Researcher: The target is small ribosomal subunit protein bS20: MATKRSTVKKRSKSVLKRIRQDAKRRLRNQAWKTKIKTCIKKVEETIAQNNKDSIQAVLNEAIKVISKAASKGIIHKNTASRKISRLTKKANTVLISSSSMN

The starting nanobody, numbered sequentially along its chain, is: EVQLVESGGGLVQPGGSLRLSCAASGFVLSFFTNAWYRQAPGKGRELVAGITNNGGTKYADSVKGRFTISRDNAKNTLYLQMNSLRPEDTAVYYCAAMPPLQPMKEENFDYWGQGTLVTVSS

Backbone model:
């Protein structure tokens, strides 16, 4: 009667470490990207409400979050710059429109 | 953590030059309007020079033609080149940043450095 033995090769310590580090990085990056999306959505909602009293504060917070994310390498500076420019142009239409209502 | 750290201040004779630096960390400086303010002993803080996120510049009348503001985006650093220095330029110089779409008024600047002393004296 022949006894068959299977061997299972384990991954190296360096491979397992890389897998764990990749997972941590993905979670951090996703959390920051979600935070960015939330801040942008809040600016756009505030614009849609035509809320001049809040728009500057909401915009300022979004710029701070996007700038911090770019500084951490979560998104590229060029992507961050485009996001900020787009939000700023949108917010400016509300700020200018409110002043012209006089 | 957001920080602005000024350097390059010192003692200089009238007619001399200094270059101030402001290293920013924790945010991207070029997304903001940046400025140099100064405060002489017994006086309030006053705007010296500003540079917008788009690169537009503004100078106090007292420093036009003598001072140049610039920004190195790769180094995340703001500069003030000060030439033809006068005793009335003696002050603590502050680096500051504010979000765009606001006037360059002291109350609109959210981030400030600790300051660097410039003394212009014979």
């Amino acid at each position: 009667m022949a006894t068959k033995r299977s061997t299972v090769k384990k991954r190296s310590k360096s491979v397992l470490k890389r897998i764990r580090q990749d997972a941590k990085r993905r979670l951090r990056n996703q959390a920051w990207k979600t935070k960015i999306k939330t801040c942008i959505k809040k600016v756009e909602e505030t614009i849609a409400q035509n809320n001049k009293d809040s728009i500057q504060a909401v915009l300022n917070e979004a710029i701070k979050v996007i700038s911090k994310a770019a500084s951490k390498g979560i998104i590229h500076k060029n992507t961050a710059s485009r996001k900020i420019s787009r939000l700023t142009k949108k917010a400016n239409t509300v700020l200018i429109s409110s002043s012209s209502m006089n | 953590e957001v920080q602005l750290v000024e350097s390059g201040g010192g003692l200089v004779q009238p007619g001399g030059s200094l270059r101030l630096s402001c290293a920013a960390s924790g945010f991207v400086l070029s997304f903001f309007t940046n400025a140099w303010y100064r405060q002489a002993p017994g006086k309030g803080r006053e705007l010296v020079a500003g540079i917008t996120n788009n690169g537009g510049t503004k100078y106090a009348d007292s420093v036009k033609g003598r001072f140049t503001i610039s920004r190195d985006n790769a180094k995340n650093t703001l500069y003030l080149q000060m030439n033809s220095l006068r005793p009335e330029d003696t002050a603590v110089y502050y680096c500051a940043a504010m979000p765009p779409l606001q006037p360059m008024k002291e109350e609109n600047f959210d981030y400030w450095g600790q300051g660097t002393l410039v003394t212009v004296s014979s």

Modeller: Every structure and outcome here is a computed prediction, with no experimental confirmation.

Researcher: Is the nanobody's F32V variant going to bind the target worse?

Modeller: Yes, it is predicted to bind worse. F32, in CDR1, rests against the target's I63, K64 and S67, and with valine there is no reliable pose. Valine is probably too short to cover that stretch of helix. The starting sequence remains the working design.

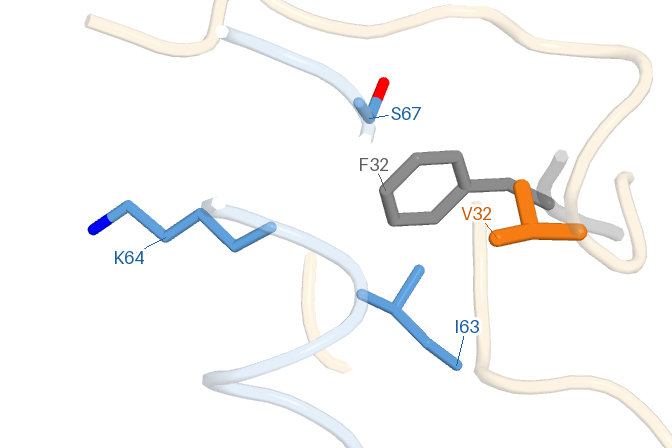
F32V beside target I63, K64 and S67, with the old side chain gray, the new one orange and target residues blue. The close-ups each come from a single predicted structure, whose polar contacts are dashed; the text counts only contacts that most of the models share.

Researcher: Is P99L likely to hurt the interaction?

Modeller: Yes, it likely hurts. P99, in CDR3, lies against target N60, and the leucine variant cannot be placed with confidence. Proline restricts the backbone, so it may hold the loop in a shape that leucine does not.

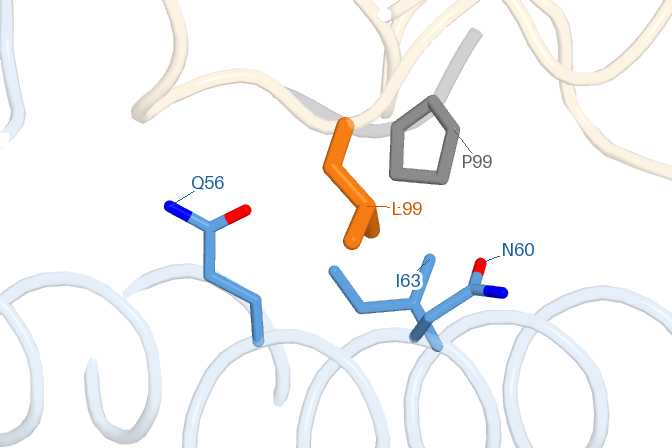
P99L with target Q56, N60 and I63.

Researcher: Does F31Y help or hurt?

Modeller: It hurts in the prediction. F31, in CDR1, nestles among target S67, A80, S81 and I84. Tyrosine adds only a hydroxyl, yet the binding position becomes uncertain, suggesting that this spot has little room for a polar tip on the ring.

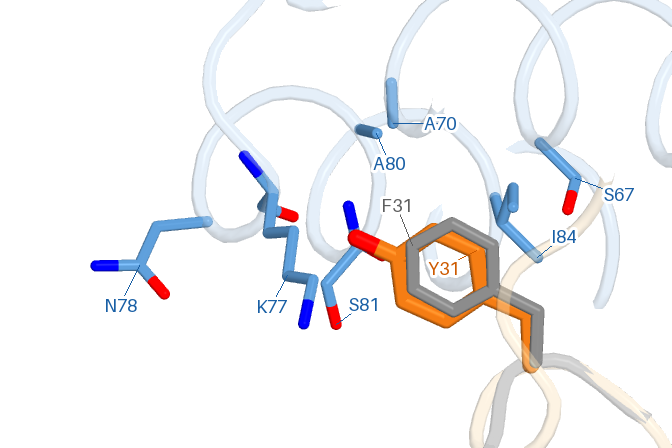
F31Y laid onto the earlier pose, with target S67, A80, S81 and I84.

Researcher: Should I expect V28Y to leave binding intact, or change it?

Modeller: Expect a change for the worse. V28, in CDR1, makes a backbone hydrogen bond with target S67. Tyrosine could in principle keep that bond, but no dependable pose emerges, perhaps because its bulk keeps the loop from settling.

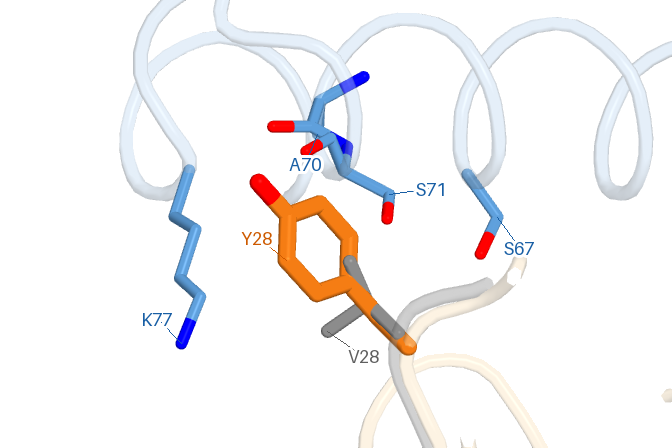
V28Y laid onto the earlier pose, with target S67, A70, S71 and K77.

Researcher: Is V28D deleterious to binding?

Modeller: Yes, it is modelled as deleterious, again without a trustworthy pose. Aspartate is close to valine in size, so bulk cannot explain both results. A small, nonpolar side chain may best support the backbone bond to target S67.

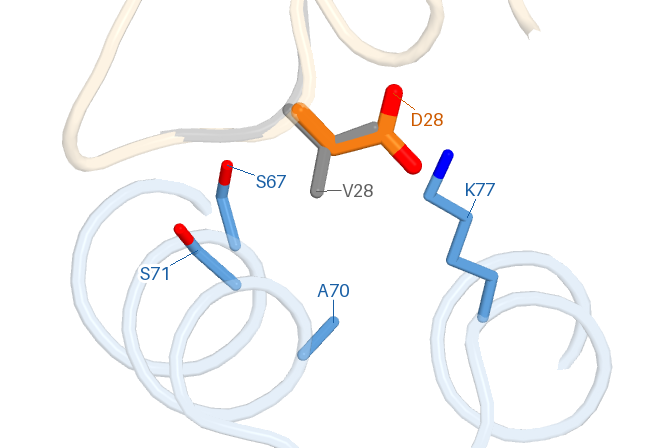
V28D laid onto the earlier pose, with target S67, A70, S71 and K77.

Researcher: Is the F31S variant going to bind worse?

Modeller: Yes, predicted binding is worse. Serine removes the ring that lies against target S67, A80, S81 and I84, and no clear pose remains. It probably offers too little nonpolar surface for that patch.

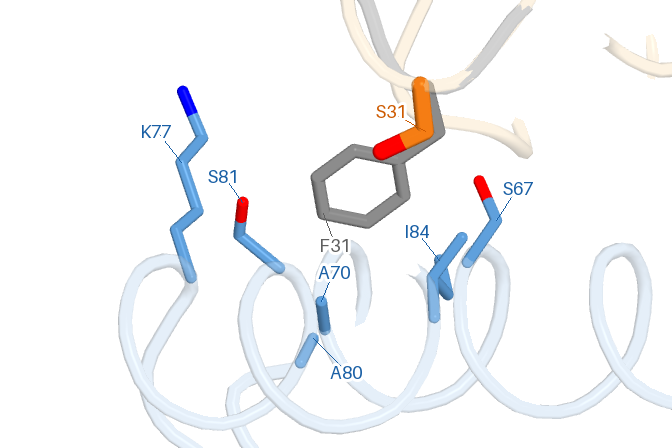
F31S laid onto the earlier pose, with target S67, A80, S81 and I84.

Researcher: Is F32H likely to harm the interaction?

Modeller: Yes, it likely does. Histidine keeps a ring where F32 meets target I63, K64 and S67, but the complex is no longer confidently placed. Together with valine, this suggests the site needs both size and hydrophobicity.

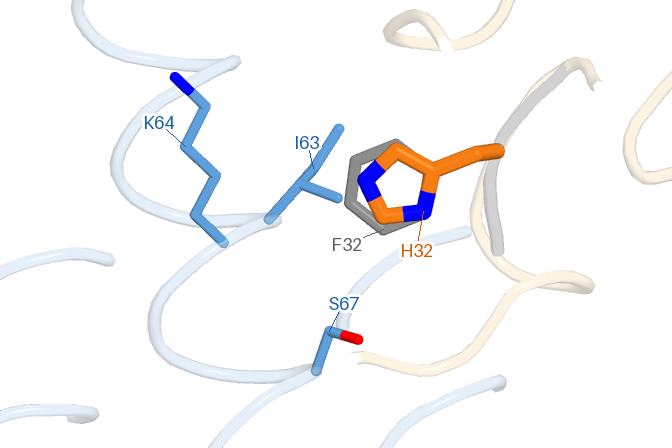
F32H with target I63, K64 and S67.

Researcher: Does Q102Y help or hurt?

Modeller: Neither, as modelled. Q102, in CDR3, hydrogen-bonds to target Q56 and N60 and leans on Q56. Tyrosine still leans there but bonds to the backbone of target Q56 and A57. One set of polar contacts seems to substitute for another, and the working design keeps glutamine.

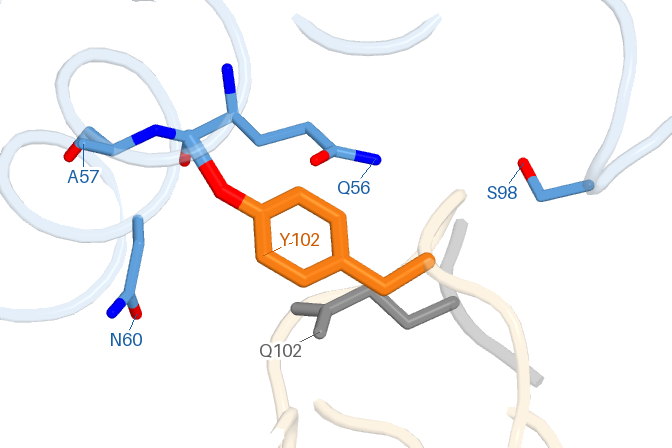
Q102Y with target Q56, A57, N60 and S98.

Researcher: Should I expect F31I to leave binding intact, or change it?

Modeller: Expect roughly intact binding, but in a different pose. Whereas F31 touches target S67, A80, S81 and I84, isoleucine meets Q56, L59, T88 and N92. This round therefore does not show that isoleucine fits the original site, and the change is not kept.

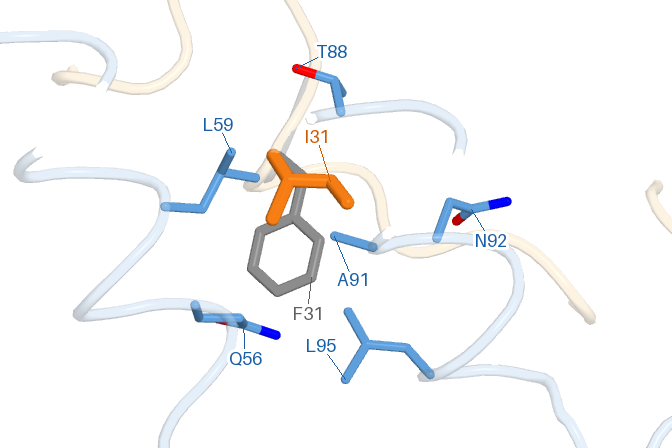
F31I with the old binder laid onto the new pose, near target Q56, L59, T88 and N92.

Researcher: Is D110K deleterious to binding?

Modeller: Yes, it is predicted to be. D110, in CDR3, lies against target K64 and forms a salt bridge with it, while the lysine variant has no reliable pose. Swapping attraction for repulsion between two positive charges is the likely cause.

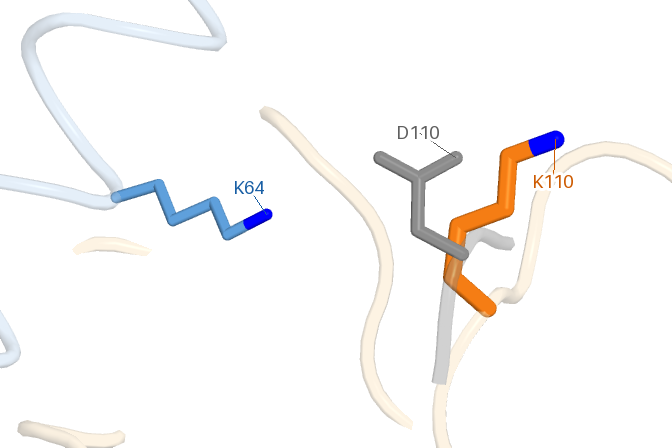
D110K with target K64.

Researcher: Is the S30E variant going to bind worse?

Modeller: No, it is predicted to bind far better. S30, in CDR1, has no consistent contact, whereas glutamate lies along target K77 and forms a salt bridge with it. Its reach and negative charge apparently outweigh the loss of the hydrogen bond from binder Q102 to target Q56. S30E joins the working design.

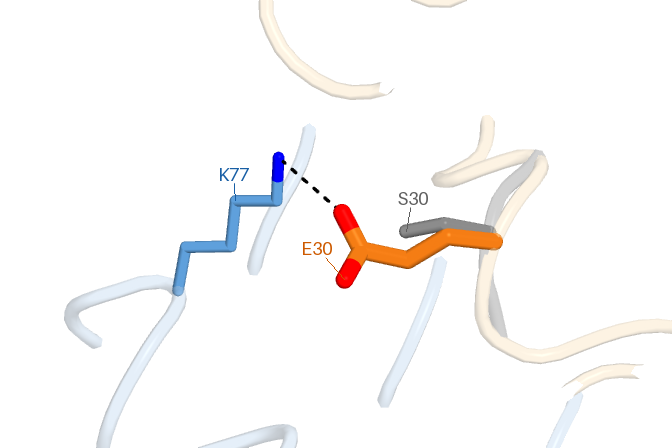
S30E with target K77.

Researcher: On that design, is Q102L likely to hurt the interaction?

Modeller: Yes, it likely hurts a great deal. Leucine touches target Q56 as glutamine does, but the pose shifts and binder V28 loses its contact with target A70. Since tyrosine is tolerated in an earlier round, this position may need a side chain capable of hydrogen bonding.

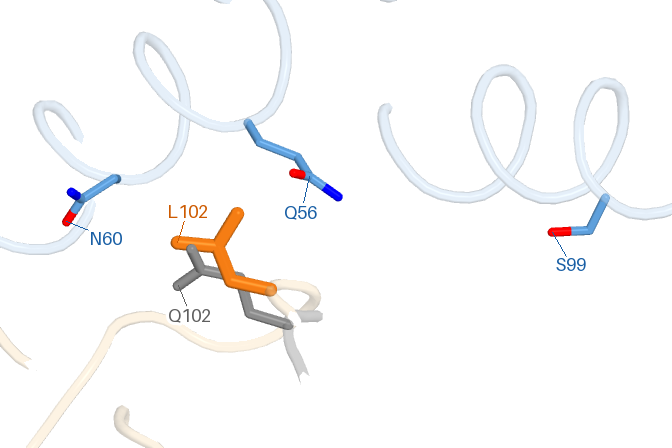
Q102L with target Q56, N60 and S99.

Researcher: Does F31P help or hurt?

Modeller: It hurts badly in the prediction, leaving no convincing pose. Proline removes the ring that contacts target S67, A80, S81 and I84, and its constrained backbone may also distort CDR1.

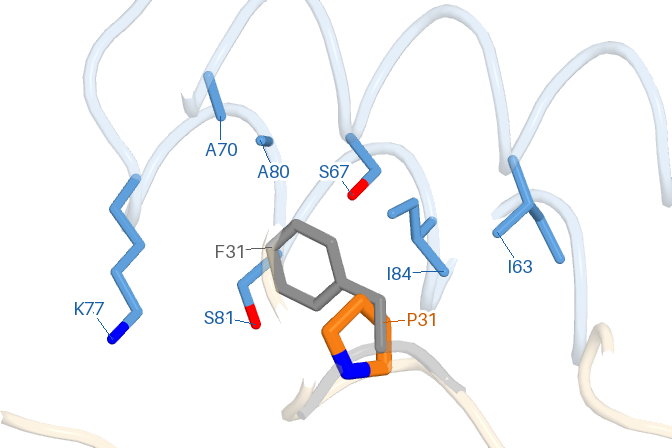
F31P laid onto the earlier pose, with target S67, A80, S81 and I84.

Researcher: Should I expect K105R to leave binding intact, or change it?

Modeller: Expect a change for the better. Neither lysine nor arginine at this CDR3 position touches the target consistently, and both are positive, so the contacts do not explain the gain. The working design now carries K105R alongside S30E.

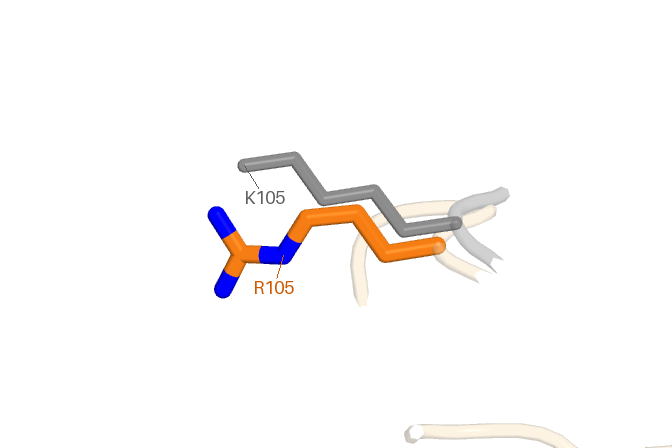
K105R, with no target residue close enough to draw.

Researcher: Is L29I deleterious to binding?

Modeller: No, it is computed to be neutral. This CDR1 position makes no lasting target contact with either of these similar nonpolar residues. The working design keeps leucine.

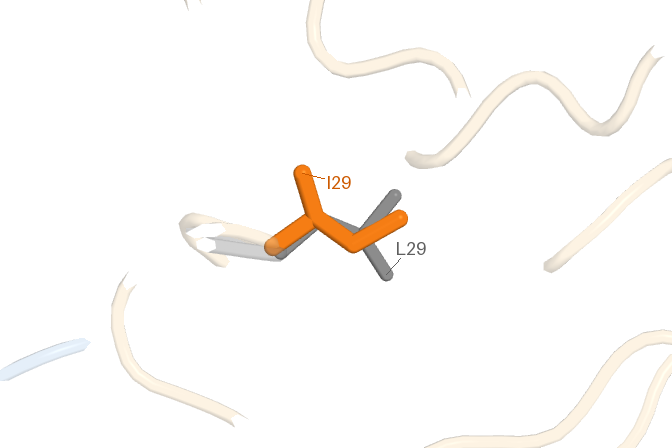
L29I, with no target residue close enough to draw.

Researcher: Is the D110Q variant going to bind worse?

Modeller: Yes, it is predicted to bind far worse. Glutamine hydrogen-bonds to target K64, but aspartate's salt bridge and close packing there are gone. Taken with D110K, this suggests that the negative charge matters and a neutral polar partner is not enough.

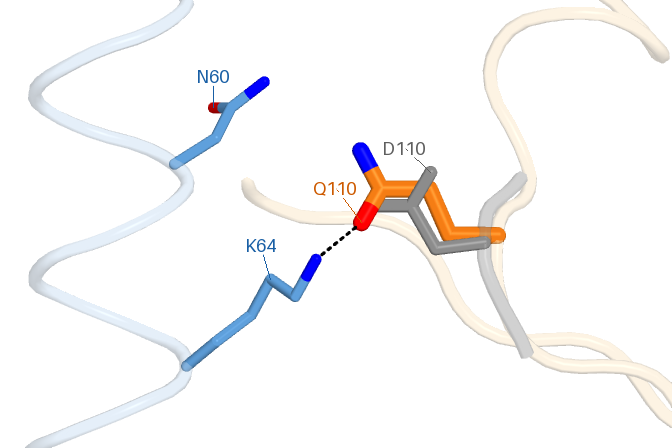
D110Q with target N60 and K64.

Researcher: Which design comes out best overall?

Modeller: The one carrying S30E and K105R, which has a confidently modelled interface and is predicted to bind far better than the start: EVQLVESGGGLVQPGGSLRLSCAASGFVLEFFTNAWYRQAPGKGRELVAGITNNGGTKYADSVKGRFTISRDNAKNTLYLQMNSLRPEDTAVYYCAAMPPLQPMREENFDYWGQGTLVTVSS

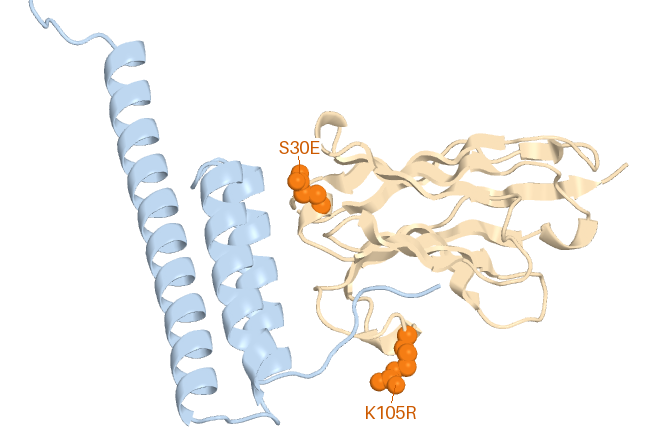
The whole final complex, with the target pale blue, the binder pale orange and the S30E and K105R side chains as orange spheres.

Researcher: What does this target want from a binder?

Modeller: The predictions favor acidic side chains facing its lysines, with hydrophobic rings against its helices. Binder E30 pairs with target K77, and binder D110 with target K64, which binder Y111 also touches. Phenylalanine is favored at binder 31, against target S67, A80, S81 and I84, and at binder 32, against target I63, K64 and S67.

Around these, the predictions favor a compact valine at binder 28, which touches target A70 and K77 and makes a backbone bond with S67. In CDR3 they favor proline at 99, against target N60, and a hydrogen-bonding residue at 102, where the final design's glutamine bonds to that same N60. Arginine is preferred to lysine at binder 105 for reasons that remain unclear. Binder V2, F27, P100 and L101 also contact the target, but like Y111 they are untested.

The changes to avoid, on these predictions, are shrinking the phenylalanines or making them more polar, putting a bulky or acidic residue at 28, placing leucine at 99 or 102, and neutralizing or reversing the charge at 110.